How does a small helical protein hold on to a surface where flexible methionines and aromatic rings lie among charged and polar groups? It has to cover the greasy side chains without crowding them, and find partners for any polar groups it hides from water. The target here is an ABM domain-containing protein from Emcibacter, and the binder is a 77-residue minibinder.

Target sequence: MKCVTLVRFTPKEKRPSVEYKKFLDGIMHVYAGAEGLRHKYFTVSDSGEAIGIYEWTSRALAEGFFNDDWDRMMQGMATRHALEYLTVRAELDNDAGGFEFYG

Starting binder sequence: MNLNKPLTPEQKEAVEDILRRFAEEHGVSPKALEEAVEIVRELNLTKRQAIILVAMFEYLHGGDGEATAEAAEALAQ

Predicted structure:
């Protein structure tokens, strides 16, 4: 069943200062080819928090990506880190004109 | 490059050297550098994870992507 993950990254130091596009160009390839990853949005909240929004073909593949080593890495690098798994129960695509109910 | 392969000891050293050089150039505190280096040393990071670690460190401390690109190049073997 399709899964969405929300990964919230709060840096331990609150002074990120990067040229965002150049930064993204440097990391895009590490997400390319990740098994089961259909889409990722790189977002920033109104408060400046970085939030990754990932669409996965299954929860199991998402759990393989966000393993124990990933979790320990994030805890060491960030003051606060949150990973949420969301089951996609239904999907409306207004561009394709389709509605899908997954259960 | 197989992003799912863990770092070799030589690749860990290369990542640590990149982090150290970046920290000197950007005035990163010794504490922040030590935490990042400790992660590289103690965990069995894959190449993907190591490049993400360098990218996050660079993002947090005002880099422009150069250190991340250097890490990706160093791990491309």
């Amino acid at each position: 069943m399709k899964c969405v993950t929300l990964v919230r990254f709060t840096p331990k130091e609150k002074r990120p200062s990067v040229e965002y596009k150049k930064f993204l160009d440097g990391i895009m390839h590490v997400y390319a080819g990740a098994e089961g990853l259909r889409h990722k949005y790189f977002t920033v909240s109104d408060s400046g928090e970085a939030i990754g929004i990932y669409e996965w073909t299954s929860r199991a593949l998402a759990e393989g990506f966000f393993n124990d080593d990933w979790d320990r890495m994030m805890q060491g690098m960030a003051t606060r880190h949150a990973l949420e798994y969301l089951t996609v129960r239904a999907e409306l695509d207004n561009d394709a004109g389709g509605f899908e109910f997954y259960g | 490059m197989n992003l799912n392969k863990p770092l070799t000891p030589e690749q860990k050293e290369a990542v640590e050297d990149i982090l150290r050089r970046f920290a000197e150039e950007h005035g990163v505190s010794p504490k922040a550098l030590e935490e990042a280096v400790e992660i590289v040393r103690e965990l069995n990071l894959t190449k993907r994870q190591a490049i993400i670690l360098v990218a996050m460190f660079e993002y947090l401390h005002g880099g422009d992507g150069e250190a991340t690109a250097e890490a990706a190049e160093a791990l491309a073997q």

Every structure described, and every gain, loss or tie, is an estimate from computation, not a measurement. Each trial makes replacements in the parent, the best design up to that point.

Trial 1. Binder L60, in helix 3, rests against target P11. True or false: relative to the parent, L60V is predicted to favor binding?

Prediction: False; binding is about the same, and the parent stays. Valine reaches target F9, P11 and K12, so a smaller hydrophobic side chain seems to serve equally well.

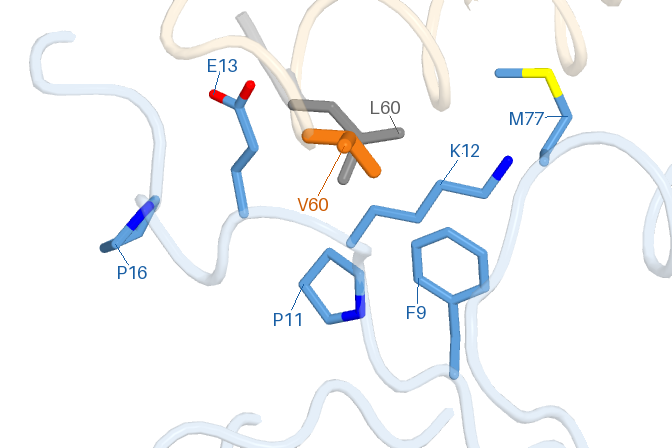
L60V near target F9, P11 and K12, with the old side chain gray, the new one orange and target residues blue. The close-ups each come from a single predicted structure, whose polar contacts are dashed; a bond that most other predictions lack is treated as absent in the text.

Trial 2. In binder helix 3, R48 hydrogen-bonds to the backbone of target V30 and lies against V30 and F65. L53 touches target M73 and M77, and A55 touches F23 and I27. Are R48Q, L53I and A55E together a help, a hindrance or neither?

Prediction: A large hindrance, with no reliable binding geometry. Glutamate may put a charge into a tight hydrophobic spot, and glutamine lacks arginine's reach, but the effects are not separated here.

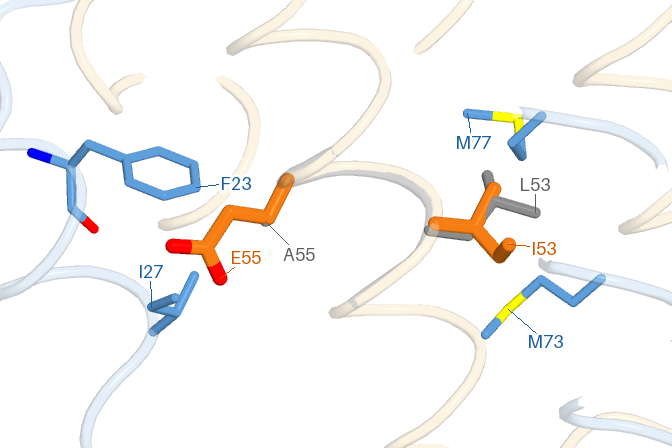
A55E and L53I laid onto the parent's pose, with target F23, I27, M73 and M77.

Trial 3. Binder E58, in helix 3, has no lasting contact with the target. Is the expected effect of E58D on affinity enhancing, neutral or detrimental?

Prediction: Neutral, so the parent stays. Aspartate keeps the charge and likewise finds no partner. Elsewhere, binder R48 gains target A34, while binder L45 loses target M73.

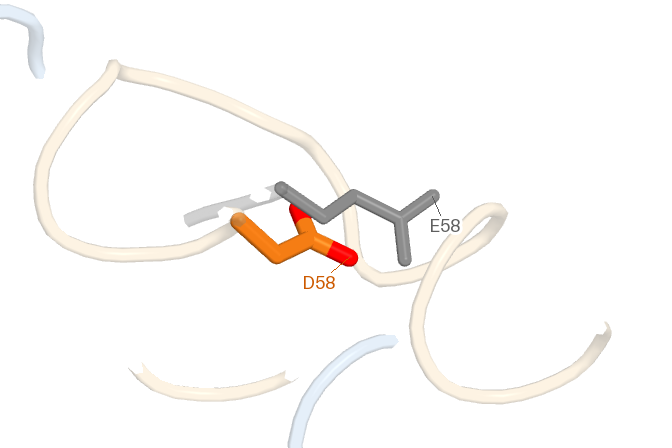
E58D, with no target residue close enough to draw.

Trial 4. Binder I52, in helix 3, sits against target V30 and Y31. Would passing over I52L mean missing a better predicted binder?

Prediction: No, it binds about the same and is not kept. Leucine meets the same residues, suggesting that the position of the branch matters little here.

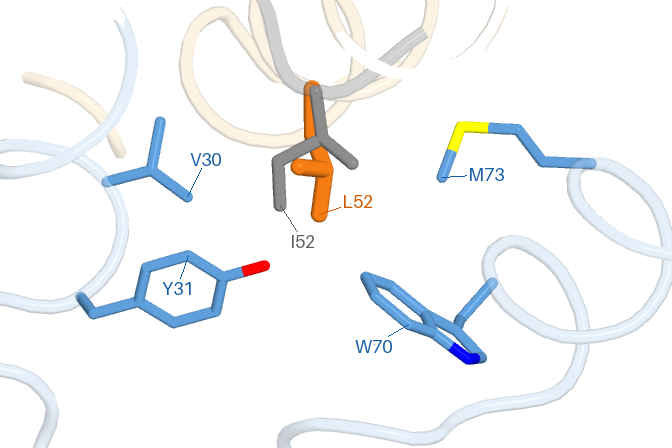
I52L beside target V30, Y31, W70 and M73.

Trial 5. Binder E35, in helix 2, forms a salt bridge with target K12. In helix 3, I51 touches target V30 and F57 touches M77. How does a variant with E35Q, I51V and F57Y compare with the parent?

Prediction: It matches the parent closely and is not kept. Q35 gives up the salt bridge and only grazes target G76, V51 still meets V30, and Y57 just brushes M77. The salt bridge appears dispensable, unless another change compensates.

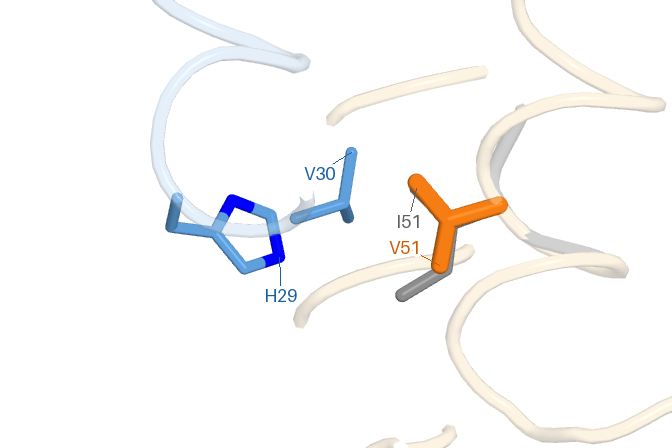
I51V beside target H29 and V30.

Trial 6. Binder L53 lies against target M73 and M77. True or false: L53I alone is predicted to favor binding?

Prediction: False; it disfavors binding, and the complex cannot be placed with confidence. Isoleucine branches nearer the backbone, which may suit neither the helix nor the methionines. The loss is smaller than in trial 2, hinting that R48Q or A55E added harm there.

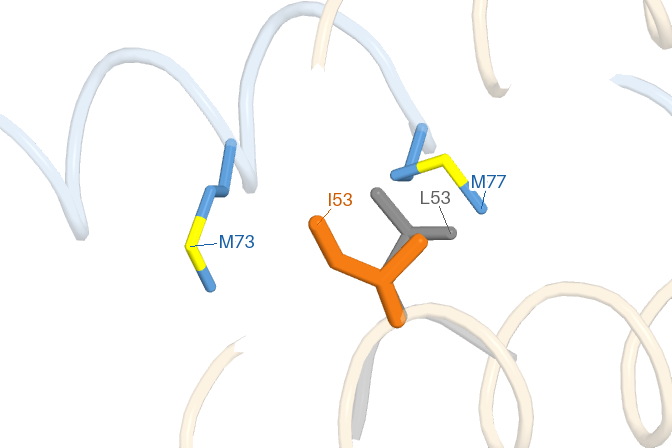
L53I with target M73 and M77.

Trial 7. Binder K5, in a loop, and E42, in helix 2, make no consistent target contact, while loop residue S29 skims target E13. What is the verdict on K5E, S29D and E42D together?

Prediction: Neither help nor hindrance, and the parent stays. None of the new residues engages the target, which may be why the added negative charge matters so little.

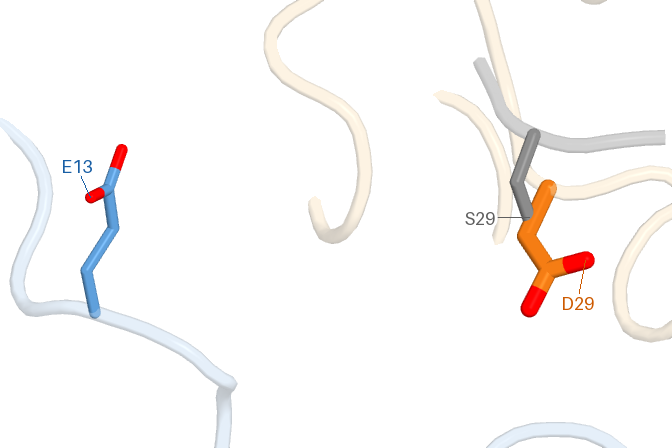
S29D near target E13.

Trial 8. Binder L3, in a loop, touches target V30. I39, in helix 2, covers target M73, G76 and M77, and H61, in helix 3, hydrogen-bonds to E13. Classify L3Y, I39M and H61N together: enhancing, neutral or detrimental?

Prediction: Strongly enhancing, and this variant becomes the parent. Y3 lies against target H29 and V30 and hydrogen-bonds to both the side chain and backbone of H29. M39 retains the isoleucine's partners, while N61 only grazes E13 and R15. Binder R48, Q49 and I51 gain target A34, W70 and H29, respectively. Tyrosine's pairing of ring and hydroxyl is a plausible cause, though no replacement is tested alone.

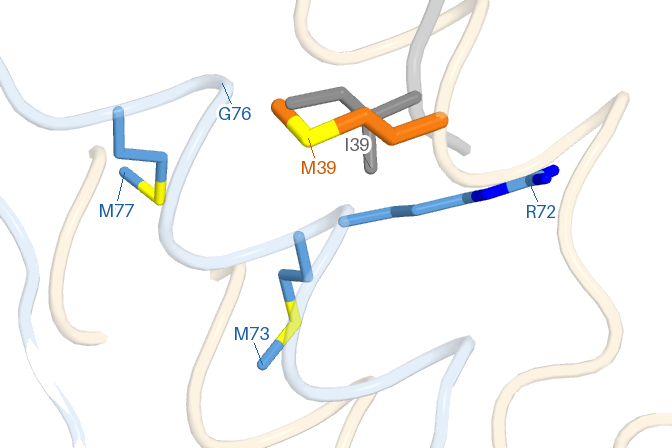
I39M with target R72, M73, G76 and M77.

Trial 9. Binder A72, in helix 4, only just reaches target H29. Would skipping A72T mean missing a better predicted binder?

Prediction: Yes, it binds better and becomes the parent. Threonine both presses against H29 and hydrogen-bonds to it. Its extra bulk and hydroxyl probably suit the histidine ring, which offers a flat face and polar nitrogens.

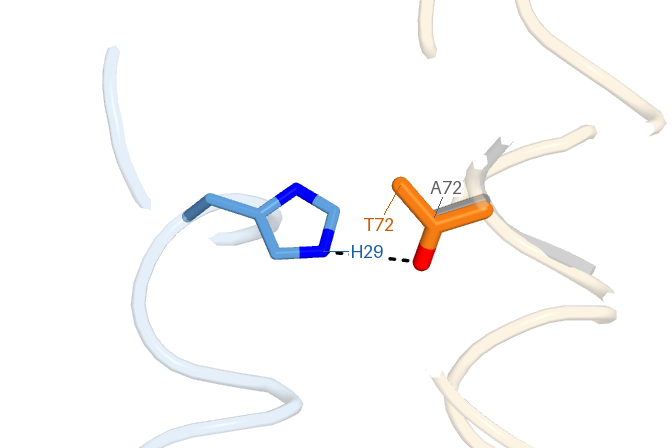
A72T beside target H29.

Trial 10. Binder loop residue L43 touches target R72 and M73. R48 holds the V30 backbone and contacts V30 and F65, while I51 covers H29 and V30. How does the variant with L43N, R48Y and I51S compare?

Prediction: It falls far short of the parent, with no dependable bound arrangement. Asparagine and serine remove hydrophobic cover, and tyrosine may not reproduce arginine's hydrogen bond. Any of these could be responsible.

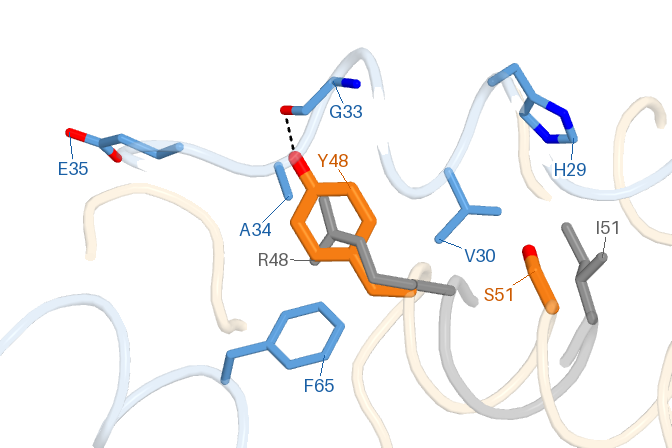
R48Y and I51S, with target residues including H29, V30 and F65.

Trial 11. Binder loop residue L45 touches target M73, I51 covers H29 and V30, and F57 now only brushes M77. True or false: L45I, I51K and F57L together are predicted to favor binding?

Prediction: False; they strongly disfavor it, and the binder's placement becomes uncertain. Lysine against V30 is a reasonable suspect. Position 51 accepts valine in trial 5, whereas both variants with a polar residue there do badly, though each carries other replacements.

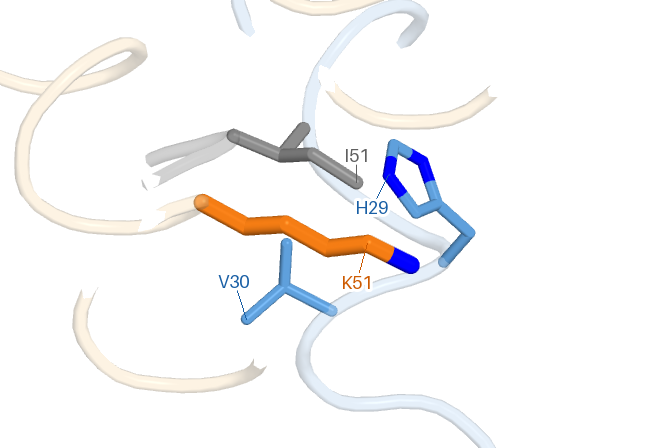
I51K beside target H29 and V30.

Trial 12. Binder loop residue D64, salt-bridged to target K22 in the starting design, only grazes it in the parent. Is D64S a help, a hindrance or neither?

Prediction: A large hindrance. Serine also grazes K22, so the contacts do not explain the loss. The negative charge may matter even without close pairing.

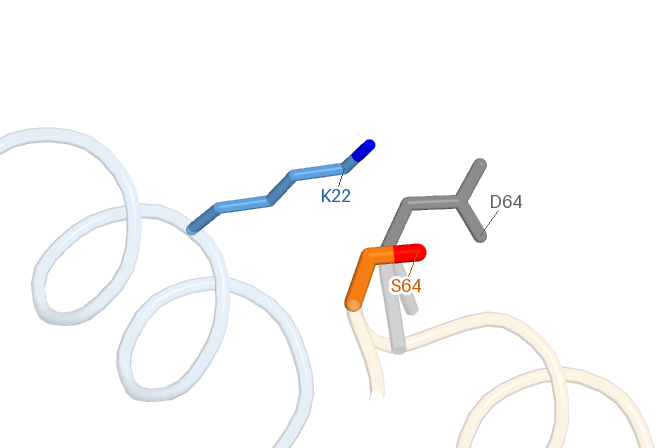
D64S near target K22.

Trial 13. Starting again from binder D64 and its light touch on target K22, is D64N enhancing, neutral or detrimental?

Prediction: Strongly detrimental. N64 has no stable target contact, and binder N44, L60 and T68 lose their contacts with target D69, P11 and G26, respectively. Asparagine nearly matches aspartate in shape, so both trials point to the carboxylate, which may attract K22 or stabilize the binder's own loop.

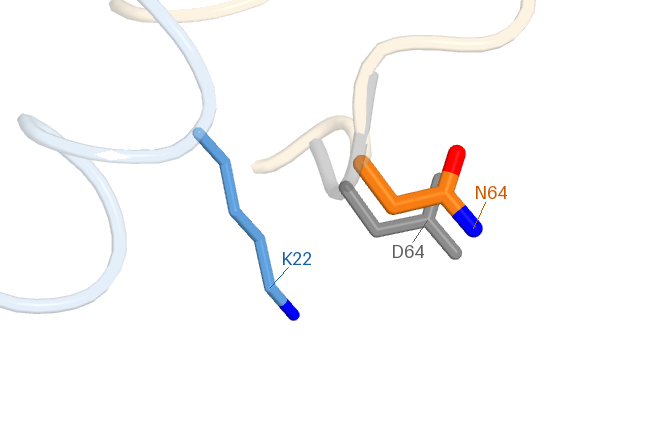
D64N near target K22.

Trial 14. Binder I52 now touches target V30 and M73, L60 touches P11, and A71, in helix 4, has no regular target partner. Would leaving out the variant with I52V, L60Q and A71V mean missing a better predicted binder?

Prediction: Yes, it binds better and becomes the parent. V52 keeps M73, and V71 stays clear of the target. Q60 lies along target K12 and hydrogen-bonds to the M77 backbone, while binder Y59 gains target E19. Glutamine's amide offers a bond that leucine and valine cannot make, a possible explanation that this combined trial cannot isolate.

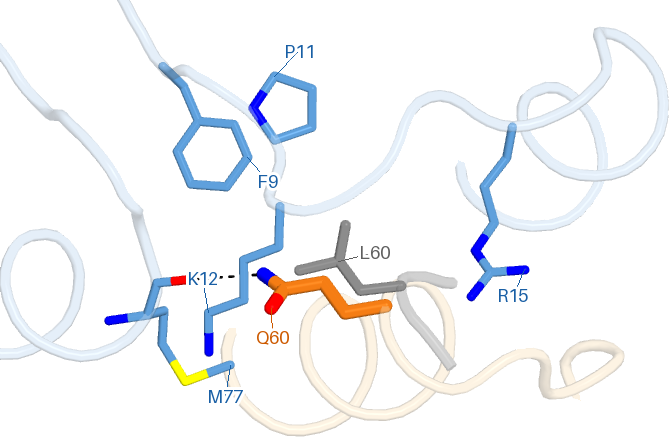
L60Q among target F9, P11, K12, R15 and M77.

Trial 15. Binder loop residue N44 makes a backbone hydrogen bond with target D69, L45 touches M73, and F57 skims M77. How does the variant with N44T, L45Q and F57W compare?

Prediction: It falls far short of the parent. T44 loses the hydrogen bond, Q45 meets D69 instead of M73, and W57 settles against M77. Binder M39 also loses M73, and Q60 loses K12. Uncovering M73 may outweigh anything tryptophan adds, although the blame cannot be assigned.

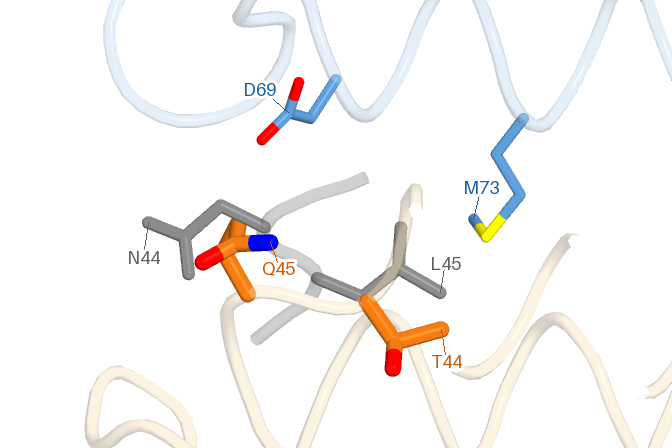
L45Q and N44T with target D69 and M73.

Trial 16. Binder H26, in helix 1, makes no persistent target contact. True or false: H26Q is predicted to favor binding?

Prediction: False; binding is essentially unaffected, and the parent stays. Glutamine does not engage the target either, which probably accounts for the tie.

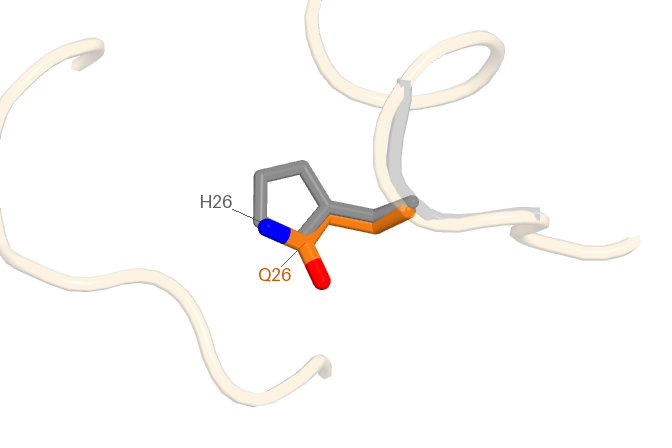
H26Q, with no target residue near enough to show.

The best design overall comes from trial 14 and carries L3Y, I39M, I52V, L60Q, H61N, A71V and A72T. It is predicted to bind far better than the starting design, with a confidently modelled interface.

Final binder sequence: MNYNKPLTPEQKEAVEDILRRFAEEHGVSPKALEEAVEMVRELNLTKRQAIVLVAMFEYQNGGDGEATAEVTEALAQ

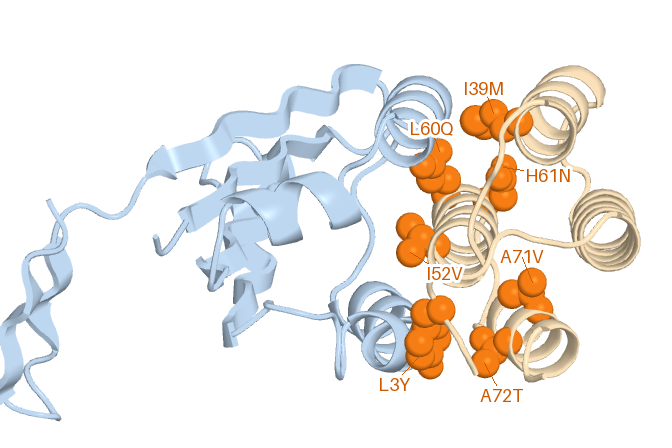
The final complex, with the target pale blue, the binder pale orange and side chains that differ from the start as orange spheres.

For this target, the predictions favor hydrophobic cover with well-placed hydrogen bonds around it. Binder M39, L43, L45, V52 and L53 gather around target M73, with leucine preferred over isoleucine at 53. Small A55 and larger M56 and Y59 meet target F23, and M56 also reaches F9, M74 and M77. Position 51 appears to need an aliphatic side chain against V30.

At target H29, the predictions favor side chains that both touch the ring and hydrogen-bond: threonine at binder 72, supported by a single replacement, and tyrosine at 3, supported as part of a group. Binder R48 and Q60 bond to the target's backbone, Q49 to N67, and the N44 backbone to D69. Aspartate is favored at 64 despite its scant contact.

The predictions argue most directly against isoleucine at 53 and against serine or asparagine at 64. Less certainly, they discourage replacing R48 or placing polar or charged side chains at 43, 45, 51 and 55. The replacements tried at binder 5, 26, 29, 42 and 58, which have little or no target contact, make little predicted difference.